The binder covers the face of a beta sheet, and the loops beside it, on the bacterial CRISPR-associated endoribonuclease Cas2. This surface mixes hydrophobic side chains with charged and polar ones. All structures and outcomes here are computed, from predicted complexes assessed at their interface, and none is measured.

The target sequence is: MYVIVAYDVGVERVARVLKICRKYLTWVQNSLLEGELTPAQLRRLQQELERAIDLESDTVQFYILPQASVAKRFTLGIVKNEPSQLI

The starting binder, a 63-residue minibinder with three helices, is: NRRRRRRRLNYPVARRILEILSRMNPGVDEETFRRGAREIRRFFSKGGDDVEEFRRILARYFS

Folding the sequences together gives this model.
Amino acid sequence: MYVIVAYDVGVERVARVLKICRKYLTWVQNSLLEGELTPAQLRRLQQELERAIDLESDTVQFYILPQASVAKRFTLGIVKNEPSQLI
Amino acid sequence: NRRRRRRRLNYPVARRILEILSRMNPGVDEETFRRGAREIRRFFSKGGDDVEEFRRILARYFS
Repeated sequence: MYVIVAYDVGVERVARVLKICRKYLTWVQNSLLEGELTPAQLRRLQQELERAIDLESDTVQFYILPQASVAKRFTLGIVKNEPSQLI
Repeated sequence: NRRRRRRRLNYPVARRILEILSRMNPGVDEETFRRGAREIRRFFSKGGDDVEEFRRILARYFS
């Protein structure tokens, strides 16, 4: 699957978040990385990021482009201007 | 403000998604691709938060 990661994280955490992302993905520009991942690699990346970000104030968006018929987006963290409900 | 930071990221993300979709879907005719690209850019200009809308755009224009 082809994954694009866009993050919006506090300046005190950004270096760690970038370091984690670069283990799996290629840097494109500030706060934007991409690459082909297996499902297992995506899960590991998500788990590492969950431990590194502040879920109250940070956001990491994953755009998954498998074959063209199905796409997913999911967010880690909460957007302060909109309520977030997690299951 | 998080809304401001999201807007800064949304344009580069939209452009990159479209570049990737162009490579993944070489058989999509130019007019269909252009319409889908407009919908992708519009989706991100509205915040880019509606998962079902994103899925519908991809299914309709890039399937």

The binder's first helix lies across the sheet, meeting the target's Tyr2, Ile4, Tyr63 and Leu65 and forming salt bridges with Asp8 and Glu34. Each step edits the best design so far, called the template, and is compared with it.

Is R5A/N25H predicted to be beneficial, detrimental or neutral? Neutral. The binder's Arg5, in the first helix, packs against the target's Asp8 and forms a salt bridge with it, whereas alanine hardly reaches it. In the following loop, the binder's Asn25 has no steady partner, and histidine only grazes the target's Gln67. The salt bridge looks dispensable in this pairing, and the template stays.

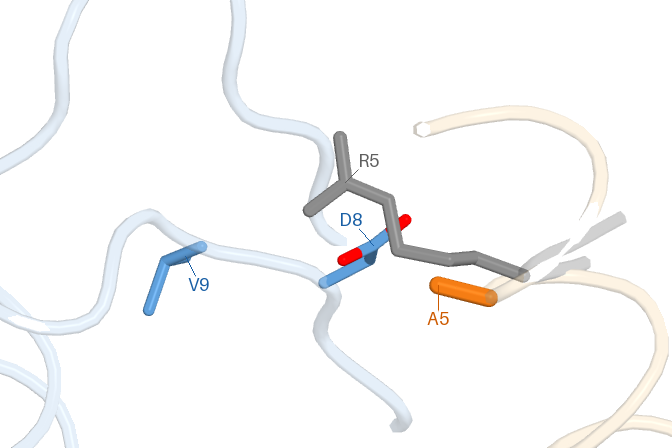
R5A is shown near the target's Asp8 and Val9, with the old side chain gray, the new one orange and target residues blue. Here and below, any dashes link polar atoms that lie close in one sampled model; only those that persist from model to model count as bonds in the text.

Would the M24W variant outcompete the template? No, it is predicted to lose. The binder's Met24, at the end of the first helix, rests on the target's Gln67. With tryptophan the complex cannot be placed reliably, so one can only infer that a broad, rigid ring fits less well than a flexible chain.

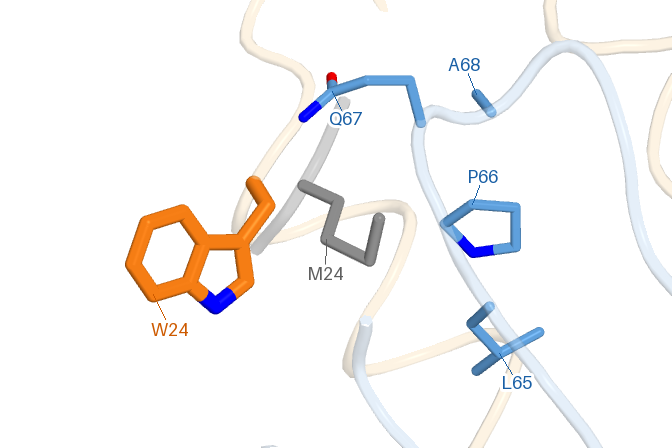
M24W is laid onto the template's pose beside the target's Leu65, Pro66, Gln67 and Ala68.

Does D49N/L58I affect predicted binding? It doesn't appear to. The binder's loop residue Asp49 has a salt bridge and a backbone hydrogen bond with the target's Arg73, while uncharged asparagine merely brushes Gln61 and Glu82. In the third helix, swapping Leu58 for isoleucine moves the packing from the target's Ala71 to Pro66. The edits may be harmless or may cancel, and neither is kept.

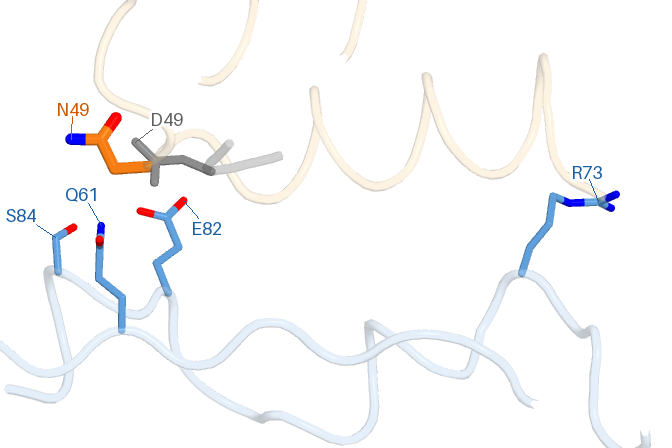
D49N is shown with the target's Gln61, Arg73, Glu82 and Ser84.

Does R55Y make the binder bind better? No, predicted binding stays about the same. The binder's Arg55, in the third helix, has no lasting contact to lose. The tyrosine variant has an uncertain pose, however, so the tie deserves caution, and the template is unchanged.

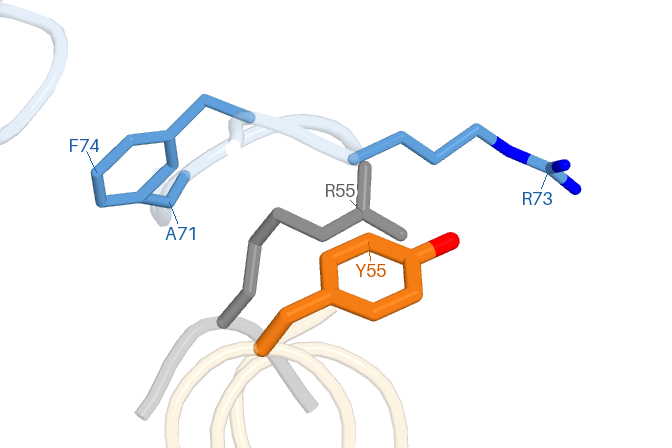
R55Y is shown with the target's Ala71, Arg73 and Phe74.

Is R16S/F54L positive, negative or null for predicted affinity? Negative, most likely. The binder's Arg16 reaches from the first helix to form a salt bridge with the target's Glu34, and its Phe54, in the third helix, lies against the target's Tyr63 and Ala71. Serine lacks the charge and leucine the aromatic ring. No dependable pose emerges, and either edit could be responsible.

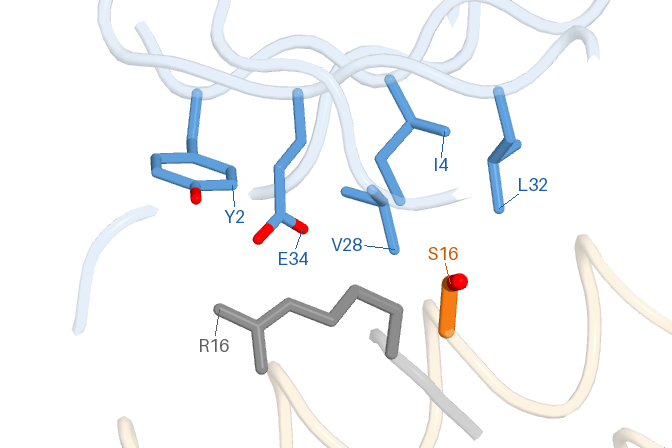
R16S is shown among the target's Tyr2, Ile4, Val28, Leu32 and Glu34.

Is R16F tolerated without loss of affinity? No, affinity is predicted to fall. Phenylalanine offers bulk at the binder's position 16 but cannot pair with the target's Glu34 as arginine does. The pose is again uncertain, though this result and the serine one both fit a need for a long, positively charged side chain.

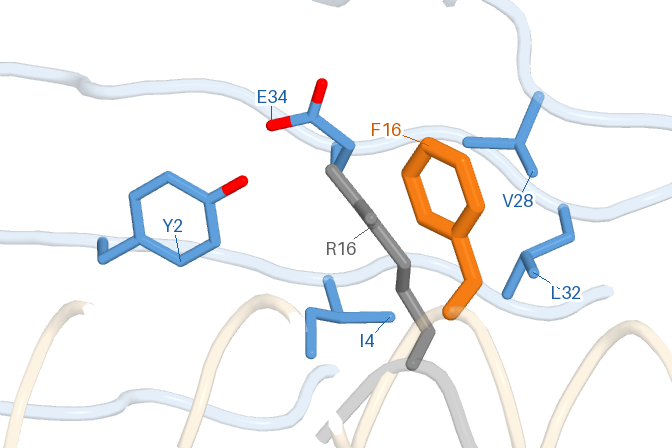
R16F is shown among the target's Tyr2, Ile4, Val28, Leu32 and Glu34.

Which label suits R55E/S63I: beneficial, detrimental or neutral? Detrimental, in the prediction. The binder's Arg55 has no stable partner, and its terminal Ser63 only skims the target's Ser69. One edit reverses a charge and the other adds a hydrophobic group, but with no reliable pose for the variant, the contacts do not explain the loss.

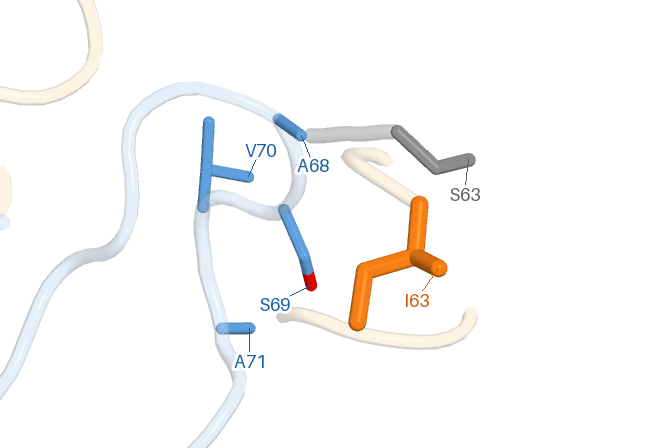
S63I is shown beside the target's Ala68, Ser69, Val70 and Ala71.

Would I17R beat the template in competition for the target? No, it is expected to lose. The binder's Ile17 sits midway along the first helix, against the target's Ile4, Tyr63 and Leu65. The arginine variant cannot be positioned with confidence. Plausibly, this hydrophobic patch has neither room for so long a side chain nor a partner for its charge.

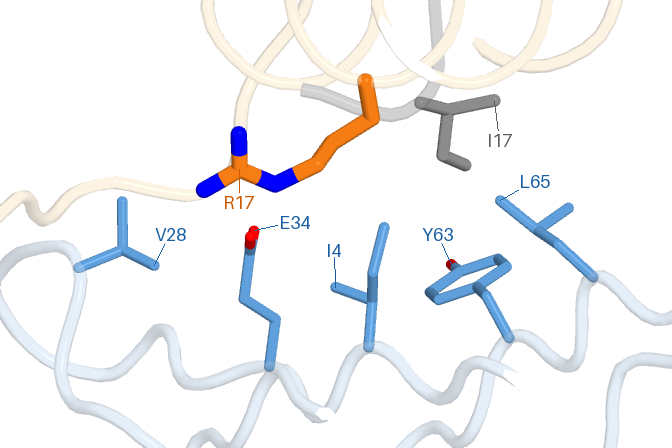
I17R is laid onto the template's pose with the target's Ile4, Val28, Glu34, Tyr63 and Leu65.

Does P12A/L58I change how the binder binds? It seems to: predicted binding improves greatly. The binder's Pro12, within the first helix, packs on the target's Gln29, whereas alanine only lightly touches Gln29 and Leu32. The binder's position 58 again trades the target's Ala71 for Pro66. The pose shifts, bringing the binder's Leu9 onto the target's Ala6 while its Arg5 stops packing on Asp8.

Proline interrupts a helix's backbone hydrogen bonds, so alanine may let the helix settle better on the sheet. L58I brought no gain alongside D49N, but neither edit is tested alone, so the credit belongs to the pair. Both enter the template.

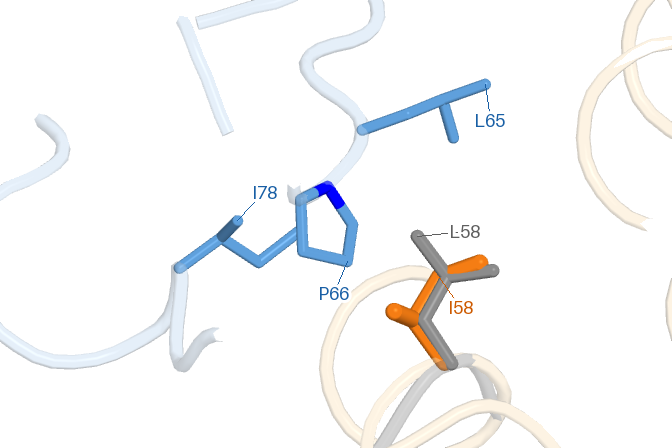
L58I is shown with the target's Leu65, Pro66 and Ile78, the old binder laid onto the new pose.

Does I58V improve binding? No, it is modelled as about the same. Valine at the binder's position 58 is one carbon shorter, yet still packs on the target's Pro66, although the binder's Val13 loses its contact with Leu32. Either branched side chain seems adequate, and the template keeps isoleucine.

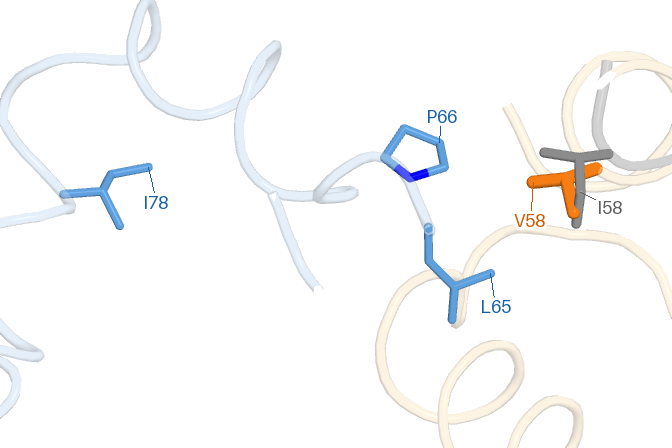
I58V is shown with the target's Leu65, Pro66 and Ile78.

How does I17A rate for predicted affinity: positive, negative or null? Positive, most likely. Where the binder's Ile17 meets the target's Ile4, Tyr63 and Leu65, alanine meets only Leu65. The pose shifts, however, and the binder's Leu21 gains the target's Leu65 while its Arg16 packs on Val28. Arg16 gives up packing on the target's Glu34 but keeps that salt bridge, and the one between the binder's Arg5 and the target's Asp8 is lost.

A small side chain may let neighboring residues seat better, which also fits the poor result with arginine. I17A joins the template.

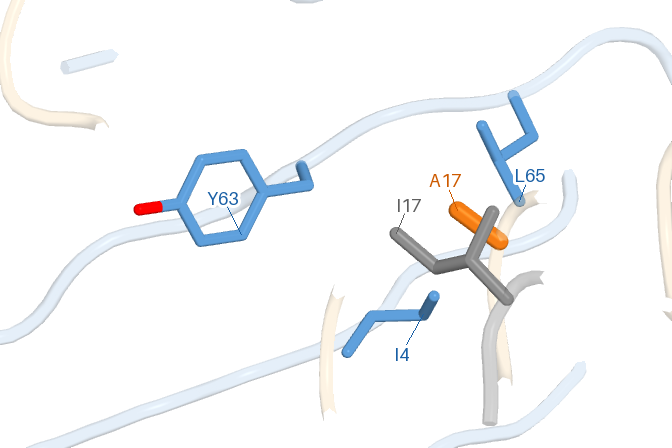
I17A is shown facing the target's Ile4, Tyr63 and Leu65.

Can the binder take M24W/F54M without losing affinity? No, the predicted loss is large. The binder's Met24 now rests on the target's Ala68, and tryptophan goes to Tyr2 and Leu65 instead. Its Phe54 packs on the target's Tyr63 and Leu65, whereas methionine finds no steady contact. As the pose shifts, the binder's Arg2 loses its salt bridge to the target's Asp8, Ala17 leaves Leu65, and Gly48 loses its backbone hydrogen bond to Tyr63. The new ring contacts apparently cannot repay these losses.

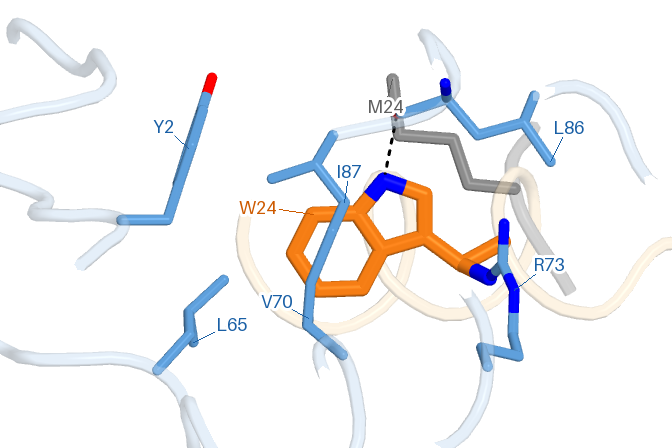
M24W is shown with the target's Tyr2, Leu65, Val70, Arg73, Leu86 and Ile87, the old binder laid onto the new pose.

Is M24W alone beneficial, detrimental or neutral on this template? It is computed to be strongly detrimental. The binder's Met24 packs on the target's Ala68, and replacing it leaves no trustworthy pose. Tryptophan thus suffices for a large loss, again suggesting that this end of the helix accommodates its bulk poorly.

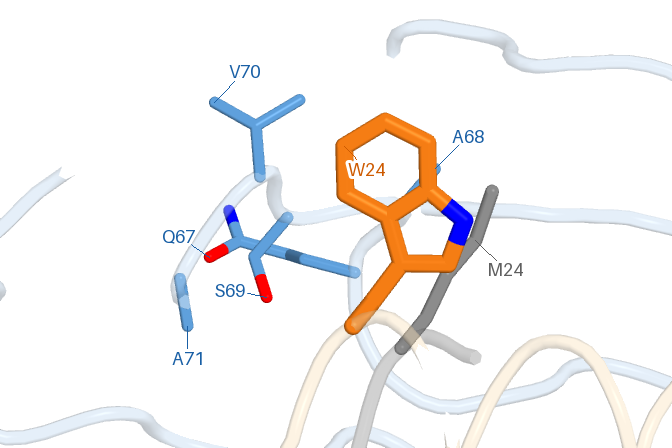
M24W is laid onto the template's pose beside the target's Gln67, Ala68, Ser69, Val70 and Ala71.

Would the I20V/D49S variant outcompete the template? Plausibly not; the predictions are evenly matched. The binder's Ile20, in the first helix, covers the target's Tyr2, Ile4 and Leu65, and valine keeps Tyr2 and Leu65. The binder's Asp49 now hydrogen-bonds to the target's Gln61, which serine scarcely reaches. The binder's Ala17 also slips off Leu65. Enough hydrophobic contact apparently survives, but neither edit is carried forward.

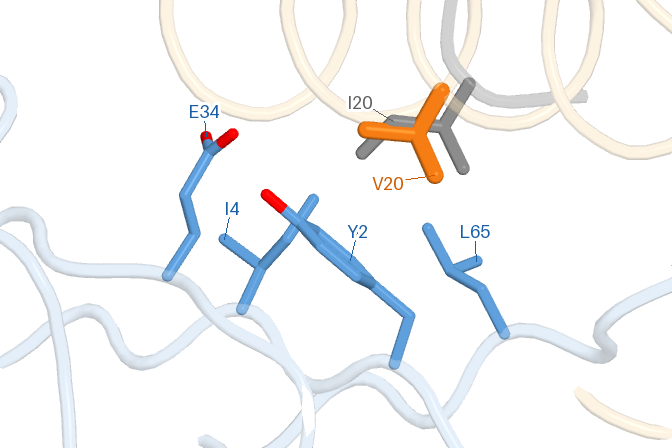
I20V is shown with the target's Tyr2, Ile4, Glu34 and Leu65.

Does F43A have an effect on binding? It seems to: predicted binding weakens sharply. The binder's Phe43, in the second helix, makes only glancing contact with the target's Tyr63, too little to explain the result. The alanine variant has no reliable pose, so perhaps the ring supports the binder's own fold.

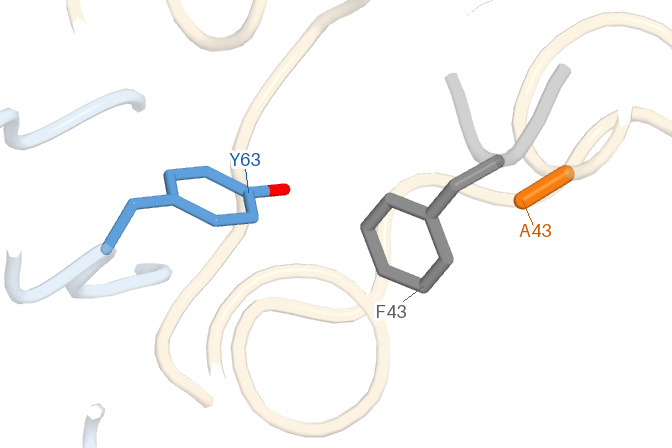
F43A is laid onto the template's pose near the target's Tyr63.

Does F54M alone make the binder bind better? No, it is predicted to bind worse. Methionine at the binder's position 54 keeps the target's Tyr63 but exchanges Leu65 for Ala71. In the shifted pose, the binder's Arg5 regains its salt bridge with the target's Asp8, and Gly48 makes a backbone hydrogen bond to Arg73, but the binder's Ala17 and Leu21 both leave Leu65. Packing around Leu65 seems worth more than those polar gains, and the phenyl ring may hold it in place.

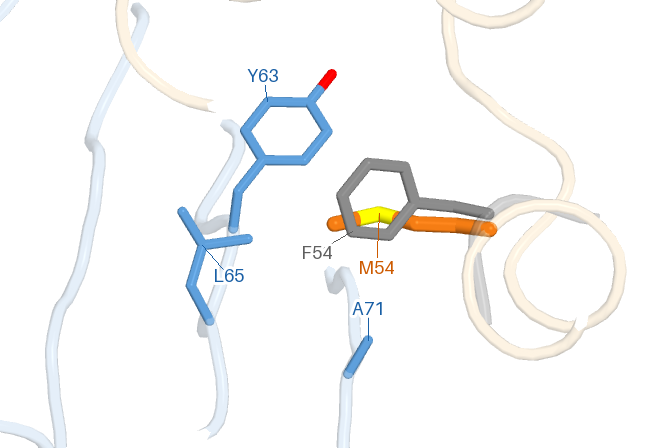
F54M is shown with the target's Tyr63, Leu65 and Ala71, the old binder laid onto the new pose.

Is the expected effect of L9N/D49N on affinity positive, negative or null? Most likely negative, and by a wide margin. The binder's Leu9, early in the first helix, packs on the target's Ala6 and Ser31, while polar asparagine just brushes Asn30 and Ser31. The binder's position 49 keeps its hydrogen bond to the target's Gln61. Losing leucine's packing is the likelier cause, though that edit is not tested alone.

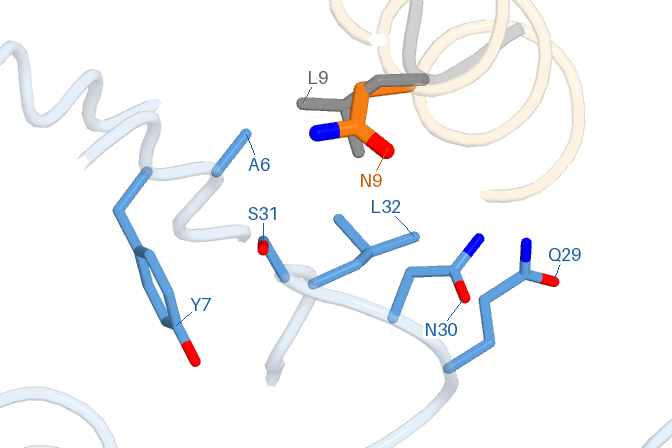
L9N is shown with the target's Ala6, Tyr7, Gln29, Asn30, Ser31 and Leu32.

Is G48Y tolerated with affinity intact? No, predicted affinity drops steeply. The binder's Gly48, in the loop before the third helix, makes a backbone hydrogen bond to the target's Tyr63, and tyrosine holds no steady contact. The pose moves, separating the binder's Leu21 from the target's Leu65 and its Phe54 from Tyr63. Glycine, having no side chain, may allow a turn or close approach that other residues cannot.

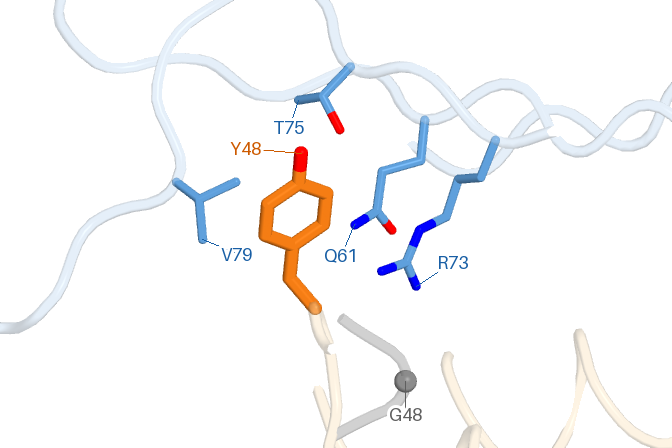
G48Y is shown with the target's Gln61, Arg73, Thr75 and Val79, the old binder laid onto the new pose.

Does G48T/V51W come out beneficial, detrimental or neutral? Strongly detrimental, by prediction. Threonine at the binder's position 48 also loses the backbone bond to the target's Tyr63, and neither valine nor tryptophan at position 51, in the third helix, engages the target steadily. The pose shifts, and the binder's Ala17 leaves the target's Leu65 as Phe54 leaves Tyr63. This fits a need for glycine, although tryptophan may contribute.

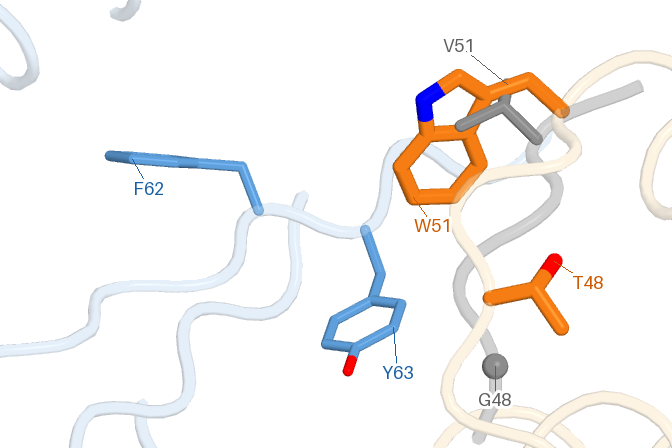
G48T/V51W is shown with the target's Phe62 and Tyr63, the old binder laid onto the new pose.

The best design overall carries P12A/I17A/L58I. It has a confidently modelled interface and is predicted to bind far better than the starting binder.

Its sequence is: NRRRRRRRLNYAVARRALEILSRMNPGVDEETFRRGAREIRRFFSKGGDDVEEFRRIIARYFS

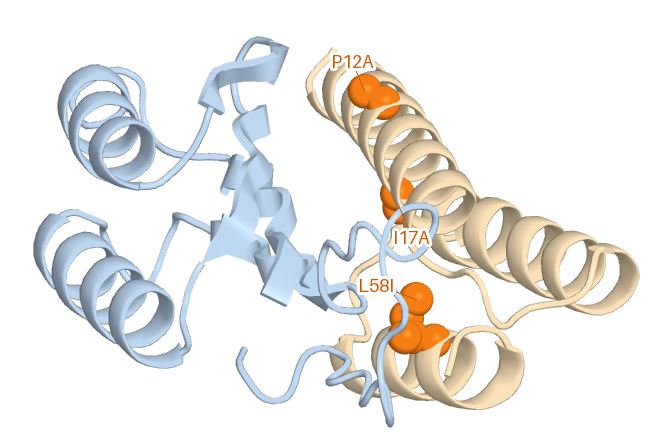
The final complex is shown with the target pale blue, the binder pale orange and the side chains that differ from the start as orange spheres.

For this target, the predictions favor close hydrophobic packing around its Tyr63 and Leu65. The binder supplies this through Val13, Ile20 and Leu21 in the first helix, Phe44 in the second and Phe54 in the third. Position 17 does best with small alanine, and position 54 with an aromatic ring. Around that center, the favored binder has leucine at 9 against the target's Ala6, methionine at 24 against Ala68, and isoleucine or valine at 58 against Pro66. Alanine at 12 is favored together with isoleucine at 58.

Among the polar contacts, the predictions most support the binder's Arg16 paired with the target's Glu34, and its Gly48 with the backbone bonded to Tyr63. The binder's Arg5 and Asp49 appear more replaceable. The predictions argue against tryptophan at 24, arginine at 17, uncharged residues at 16, a side chain at 48 and probably a polar residue at 9. They also favor keeping the binder's Phe43, even though it hardly meets the target.